# Side-chain changes in a minibinder for a thioesterase domain-containing protein

The target is a thioesterase domain-containing protein.

Target sequence: MTFDKDKILAMCNTMCKNTLMETLKIEFTNAGEDFLVATMPVNSGVHQPMGLLHGGASVALAESVGSAASMLFVNPELSEIRGIEISANHLRAKREGIVTGTARIVHKGRSIHLWEIKITDENDKLISLCKLTNMVLPKRKI

Starting binder: DEVERILDEAQAFLRSAFGKNEGSLPKARELRREALEVYEKAGDDEEAREAAKQLLDAFDFFEYRYNKWRRERR

Folding the sequences together gives this model.
């Protein structure tokens, strides 16, 4: 049975409403069993002062994709996901166009998910390499 | 506008429900029915039709996930 990625993407994109992801115009575009992909346009809305893609905007894309990916792999009745660390190496400048964030699972443990997120340009060149650590926490009544 | 209210309520439910499933399936099915009516009656309103279609697909994923996790807990 093939995985229905269109329905997953619809859910991910629906959850963007009224969040930072909508502000940055992040759009989820592909999904599989162990990866999730989103895009973000690069324009003045995400520039740093010299007119290049802000490294922090790349990190926001990476965290958005990695956290959504973790949520897809847990039972939402029993667990919540909390981002605890993200690291980034910014390797190439980008002025305009679109960047793509591809999150792939590195480690999916009972309490920890580790994601690698590659931020790439339209030619698949690496813009930034990110790693995101998410805690998988049991839900408690408040 | 009733159409806008229905779409907004459905979006808010699904955004909130991404992090939880508990006790929500009857409500999700109710909201999906309302989104379906918007989709079918949209006529030339492409924006409403596209928004409703996305919601229908998102509700289908919600129900799939709800049923998947219930079975796996057993």
């Amino acid at each position: 049975m093939t995985f229905d990625k269109d329905k997953i993407l619809a859910m991910c994109n629906t959850m963007c409403k009224n969040t930072l992801m909508e502000t940055l115009k992040i759009e989820f575009t592909n999904a599989g069993e162990d990866f999730l992909v989103a895009t973000m346009p690069v324009n003045s809305g995400v520039h740093q002062p010299m007119g290049l893609l802000h490294g922090g905007a790349s990190v926001a894309l990476a965290e958005s994709v990695g956290s959504a990916a973790s949520m897809l792999f847990v039972n939402p009745e029993l667990s919540e996901i909390r981002g605890i660390e993200i690291s980034a190496n910014h390797l190439r400048a980008k002025r305009e166009g679109i960047v793509t964030g591809t999150a792939r699972i590195v480690h999916k443990g009972r309490s920890i998910h580790l994601w690698e997120i590659k931020i790439t340009d339209e030619n698949d060149k690496l813009i930034s390499l990110c790693k995101l650590t998410n805690m998988v926490l049991p839900k408690r009544k408040i | 506008d009733e159409v806008e209210r229905i779409l907004d309520e459905a979006q808010a439910f699904l955004r909130s429900a991404f992090g939880k499933n508990e006790g929500s399936l009857p409500k999700a099915r109710e909201l999906r029915r309302e989104a379906l009516e918007v989709y079918e009656k949209a006529g030339d309103d492409e924006e409403a039709r596209e928004a409703a279609k996305q919601l229908l697909d998102a509700f289908d994923f919600f129900e799939y996930r709800y049923n998947k996790w219930r079975r796996e807990r057993r």

All structures and binding outcomes here are computed predictions, with no measurements behind them.

## Helix 1 and the target's Thr14

L14Y changes the binder's Leu14, which rests against the target's Met11 and Thr14. Does it reduce predicted binding relative to the starting design, our first reference?

Result: Yes, it reduces it greatly, and the change is dropped. No reliable bound arrangement emerges, possibly because tyrosine is too large and polar for this spot.

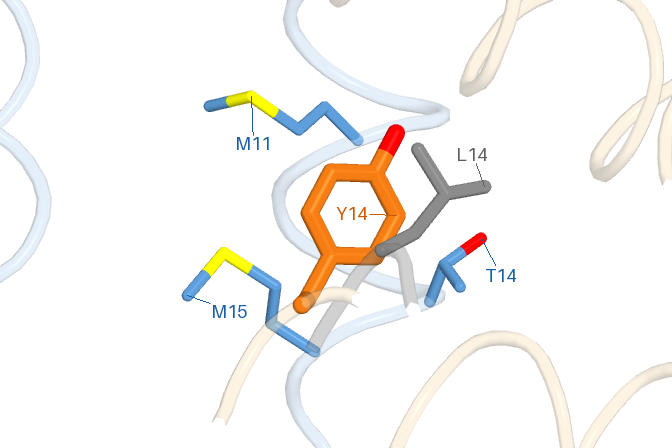
L14Y near the target's Met11, Thr14 and Met15, with the old side chain gray, the new one orange and target residues blue. Here and below, any dashes link polar atoms that lie close in one sampled model; some don't hold up in repeat predictions, and the text doesn't count them.

The binder's Gln11 lies against the target's Thr14 and Lys17. After Q11H, does predicted binding go down?

Result: No, it goes up, and this design becomes the reference. His11 keeps both partners, and its ring may fit them better. Elsewhere, the binder's Asn21 gains a hydrogen bond to the target's Glu77 while other contacts lapse, so the cause is uncertain.

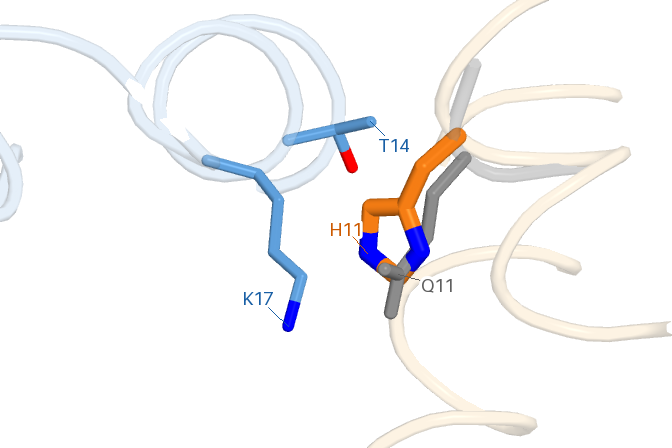
Q11H beside the target's Thr14 and Lys17.

With His11 in place, the binder's Leu14 still meets the target's Met11 and Thr14. Could L14Y cost this reference some of its modelled grip?

Result: Yes, the predicted grip loosens sharply, and leucine stays. Again the binder cannot be placed with confidence, suggesting that His11 does nothing to accommodate tyrosine.

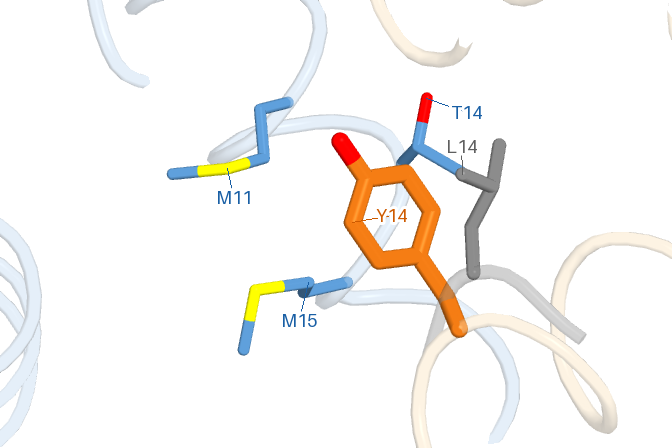
L14Y with the target's Met11, Thr14 and Met15.

## Helix 3 and the loop after helix 1

The binder's Trp69, on helix 3, covers the target's Phe73, Val74, Asn75 and Pro76. Is the interaction likely to be reinforced by W69T?

Result: No, it is predicted to stay about the same, and the reference stands. Thr69 reaches only the target's Asn75, so the broad tryptophan contact may contribute little.

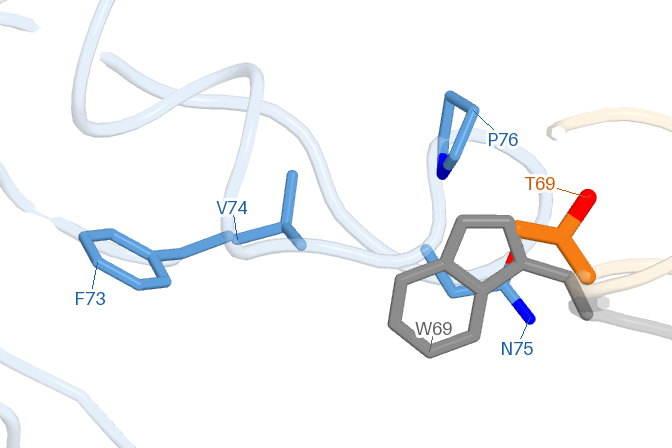
W69T beside the target's Phe73, Val74, Asn75 and Pro76.

Earlier on helix 3, the binder's Asp57 touches the target's Lys7. Does D57M reduce computed binding?

Result: Yes, predicted binding falls, and aspartate stays. Met57 touches the target's Lys7 and Ala10, but the binder's Gln54 loses its hold on the target's Ala10 and Thr14, and the binder's Gly19 loses a backbone hydrogen bond to the target's Lys139. Removing a negative charge beside lysine probably hurts.

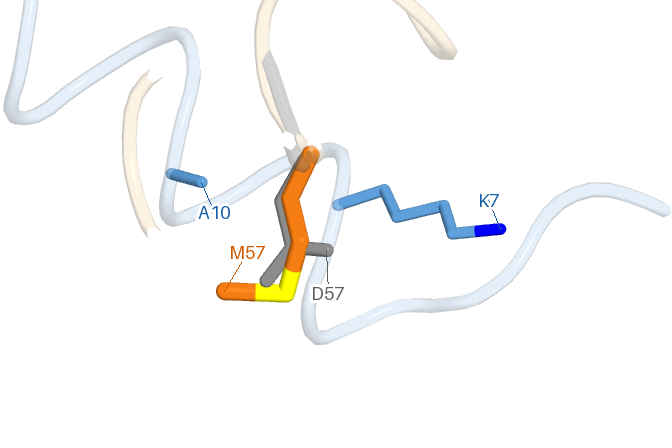
D57M with the target's Lys7 and Ala10.

Near the end of helix 3, the binder's Arg73 forms a salt bridge with the target's Glu77. After R73K, does predicted binding go down?

Result: No, it stays about level, and the change is not kept. Lys73 makes the same bridge, although the binder's Asn21 loses its hydrogen bond to that glutamate. Either positive side chain seems adequate.

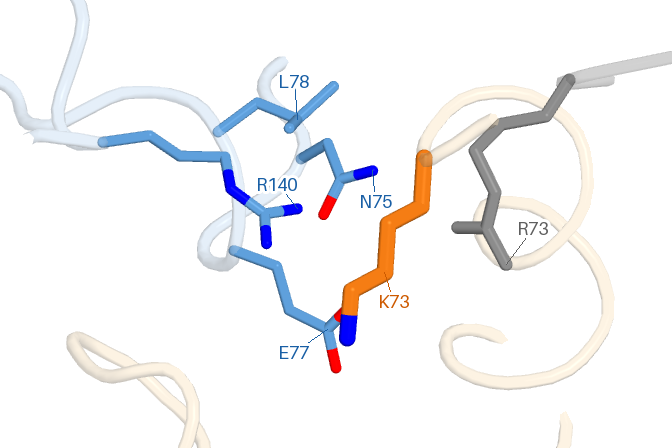
R73K near the target's Asn75, Glu77, Leu78 and Arg140, with the old binder overlaid on the new pose.

The binder's loop residue Asn21 touches the target's Pro76 and Glu77, hydrogen bonding to the latter. Could N21G cost some of the modelled grip?

Result: No, the predicted grip tightens greatly, and Gly21 joins His11 in the reference. Glycine only grazes the target's Pro76, Glu77 and Lys139, and the binder's Gly19 and Arg65 each lose a contact. The contacts do not explain the gain; glycine may permit a backbone turn that is strained with asparagine.

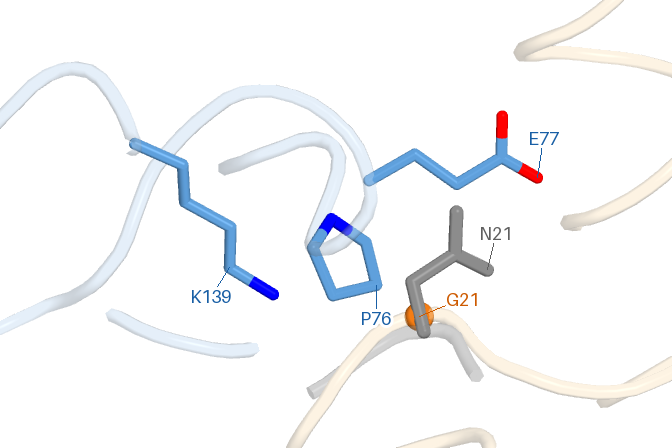
N21G beside the target's Pro76, Glu77 and Lys139.

## Around the hydrophobic patch, and helix 2

On helix 1, the binder's Arg15 leans on the target's Met15 and hydrogen bonds to the backbone of its Lys17. Is R15N likely to reinforce the interaction?

Result: No, it is predicted to undermine it severely, so arginine stays. Asn15 scarcely reaches the target, the binder shifts, and its Arg73 loses the bridge to the target's Glu77. Asparagine is probably too short.

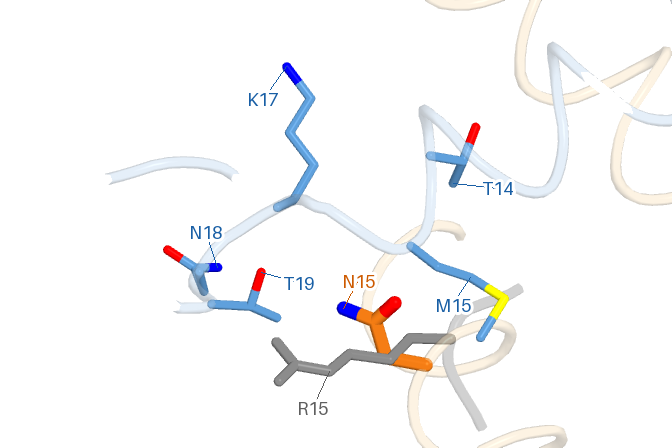
R15N with the target's Thr14, Met15, Lys17, Asn18 and Thr19.

In the current reference, the binder's Trp69 contacts the target's Phe73, Val74 and Asn75. Does W69Y reduce predicted binding?

Result: No, it holds about steady, and the reference is unchanged. Tyr69 lies along the target's Val74, Asn75 and Pro76 and hydrogen bonds to the Val74 backbone. That bond may simply replace one to water.

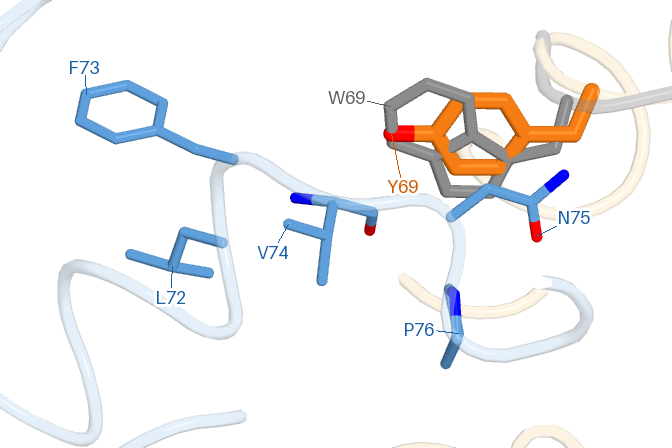
W69Y alongside the target's Leu72 through Pro76.

The binder's Lys41, on helix 2, has no lasting contact with the target. After K41N, does computed binding go down?

Result: No, it stays roughly level in the prediction, and lysine is retained. Asn41 does not engage the target either, which probably explains the indifference.

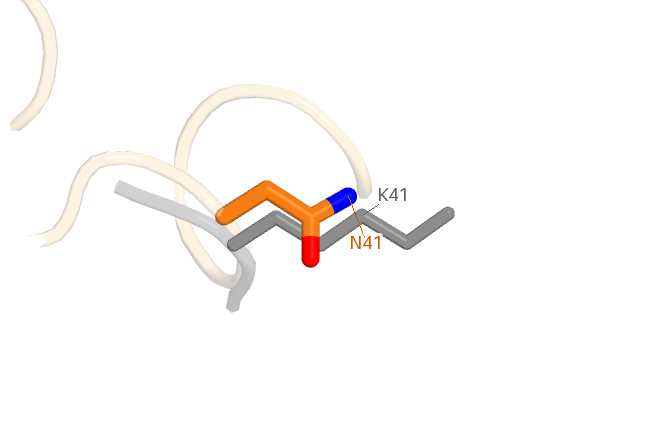
K41N, with no target residue near enough to draw.

The binder's Asp57 now both touches the target's Lys7 and forms a salt bridge with it. Could D57L cost some of the modelled grip?

Result: Yes, the predicted grip loosens, and the change is dropped. Leu57 touches the target's Lys7 and Ala10 but cannot form the bridge, and the binder's Asp60 loses its own bridge to that lysine. As with methionine, extra nonpolar contact seems a poor trade for charge.

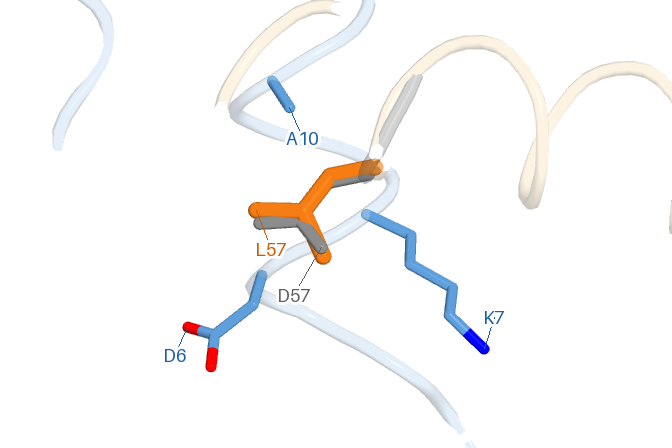
D57L near the target's Asp6, Lys7 and Ala10.

## Packing along helices 1 and 3

The binder's Leu14 sits against the target's Met11 and Thr14. Is the interaction likely to be reinforced by L14A?

Result: No, it is predicted to be badly undermined, and leucine stays. No dependable complex is found. Alanine probably leaves a gap where tyrosine crowds the site, pointing to a narrow size preference.

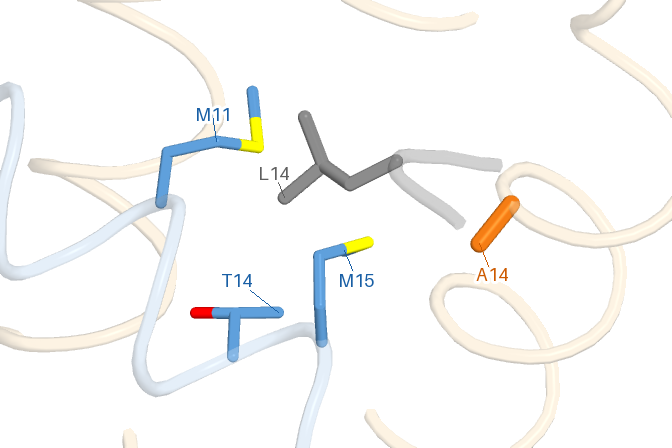
L14A laid onto the earlier design's pose, with the target's Met11, Thr14 and Met15.

W69F puts a smaller ring where the binder's Trp69 meets the target's Phe73, Val74 and Asn75. Does it reduce computed binding?

Result: No, predicted binding roughly holds, and the reference stands. Phe69 contacts the target's Val74, Asn75 and Pro76, while the binder's Arg65 gains a hydrogen bond to the target's Leu72 backbone. With threonine and tyrosine also neutral, this position appears tolerant.

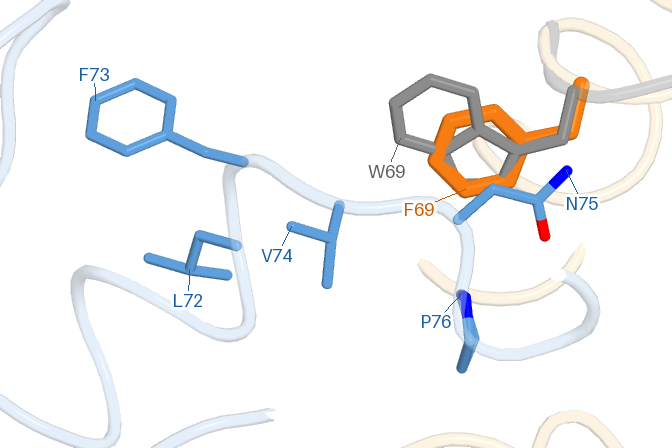
W69F alongside the target's Leu72 through Pro76.

The binder's His11 rests on the target's Thr14 and Lys17. After H11F, does predicted binding go down?

Result: Yes, it goes down, so histidine stays. Phe11 has the same partners, so contacts alone give no explanation. A compact, polar ring may suit these polar neighbours better than either phenylalanine or flexible glutamine.

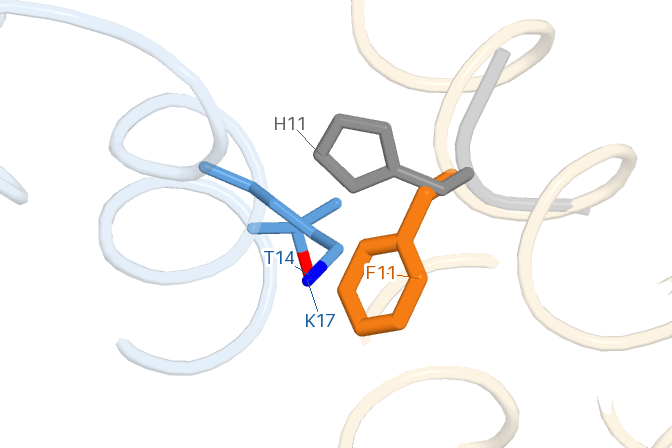
H11F beside the target's Thr14 and Lys17.

On helix 3, the binder's Phe61 nestles among the target's Phe3, Lys7, Ile8, Met11 and Leu72. Could F61W cost some of the modelled grip?

Result: Yes, the predicted grip loosens greatly, and phenylalanine stays. Trp61 keeps those partners except Phe3, and the hydrogen bond from the binder's Arg65 moves from the target's Met71 backbone to that of Leu72. The larger ring probably fits the pocket poorly.

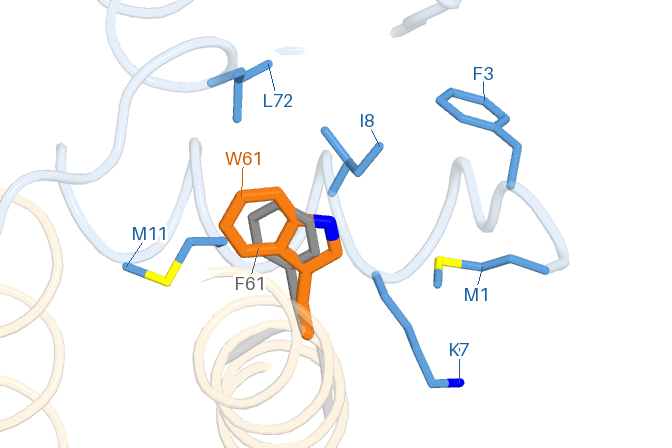
F61W among the target's Met1, Phe3, Lys7, Ile8, Met11 and Leu72.

At the end of helix 1, the backbone of the binder's Lys20 hydrogen bonds to the target's Lys139. Is K20F likely to reinforce the interaction?

Result: No, it is predicted to weaken it greatly, and lysine stays. Phe20 lies against the target's Pro76 without that bond, and the binder's Phe18 parts from the target's Leu72. Accommodating the ring may pull this helix end out of position.

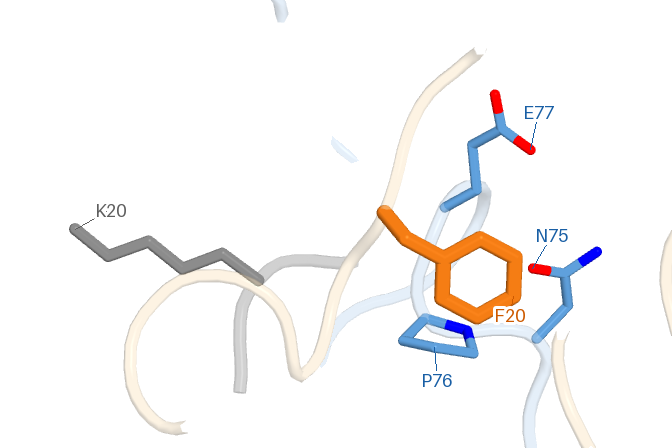
K20F near the target's Asn75, Pro76 and Glu77, with the old binder overlaid on the new pose.

R15K keeps the charge of the binder's Arg15, which touches the target's Met15 and hydrogen bonds to its Lys17 backbone. Does it reduce computed binding?

Result: Yes, predicted binding drops, and arginine stays. Lys15 keeps both interactions, so the contacts leave the loss unexplained. Arginine's flat, branched tip may pack and bond better, while lysine's length may explain why it costs less than asparagine.

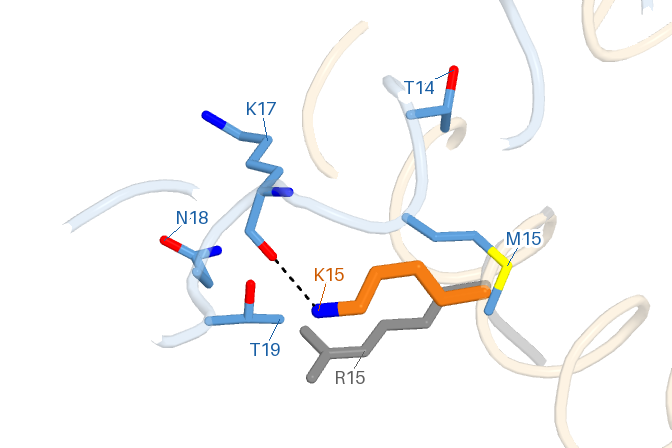
R15K with the target's Thr14, Met15, Lys17, Asn18 and Thr19.

The binder's Phe61 fills the space among the target's Phe3, Lys7, Ile8, Met11 and Leu72. After F61A, does predicted binding go down?

Result: Yes, it falls steeply, and the change is dropped. The binder has no trustworthy placement. Alanine probably empties a pocket that tryptophan overfills.

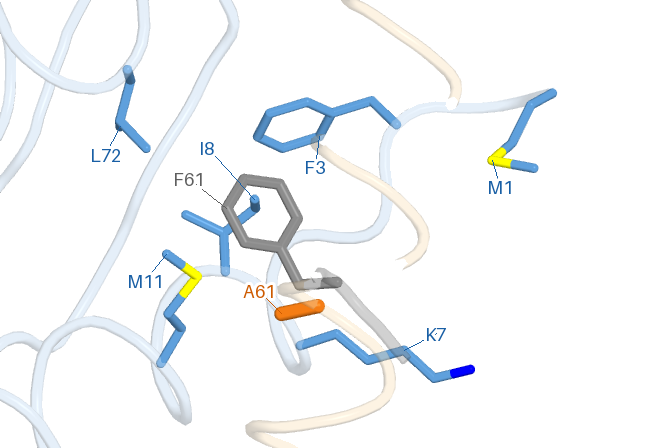
F61A among the target's Met1, Phe3, Lys7, Ile8, Met11 and Leu72.

On helix 1, the binder's Phe18 presses against the target's Met11, Met15, Met71 and Leu72. Could F18P cost some of the modelled grip?

Result: Yes, the predicted grip loosens severely, and phenylalanine stays. Pro18 retains only the target's Met15 and Met71, and the binder's Arg15 and Lys20 each lose a contact. Proline removes the aromatic ring and can distort a helix; either effect could be responsible.

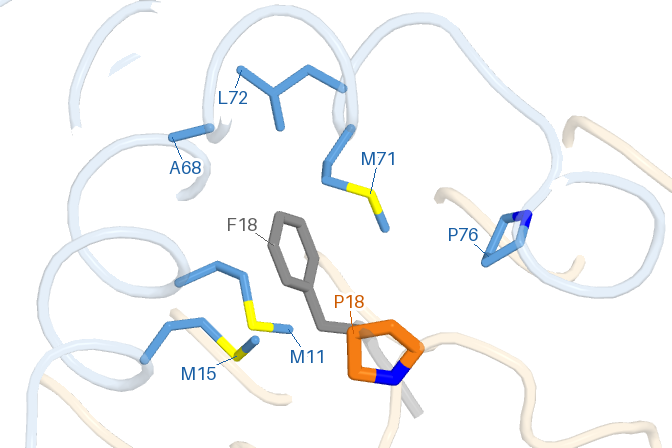
F18P with the target's Met11, Met15, Ala68, Met71, Leu72 and Pro76.

## The whole interface

The best design carries Q11H and N21G and is predicted to bind far better than the start.

Final binder: DEVERILDEAHAFLRSAFGKGEGSLPKARELRREALEVYEKAGDDEEAREAAKQLLDAFDFFEYRYNKWRRERR

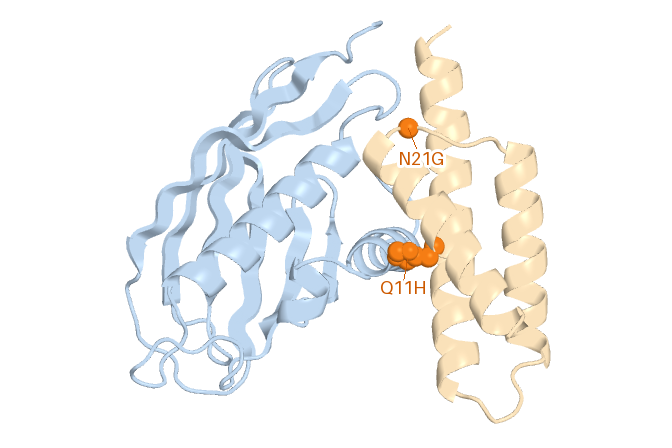
The final complex, with the target pale blue, the binder pale orange and the changed positions, His11 and Gly21, as orange spheres.

The predictions favor closely fitted hydrophobic side chains around the target's Met11: the binder's Leu14, Phe18 and Phe61. They argue against shrinking or enlarging positions 14 and 61, and against proline at 18.

Around that core, they favor binder residues with polar character: His11 against the target's Thr14 and Lys17, Arg15 reaching its Lys17 backbone, and Asp57 beside its Lys7. Asparagine or lysine at binder position 15, methionine or leucine at 57, and phenylalanine at 11 or 20 all lower predicted binding.

Binder positions 41, 69 and 73 tolerate the changes tried. At the end of helix 1, the predictions favor keeping Lys20 and following it with glycine, which gives the largest computed gain while making almost no contact with the target.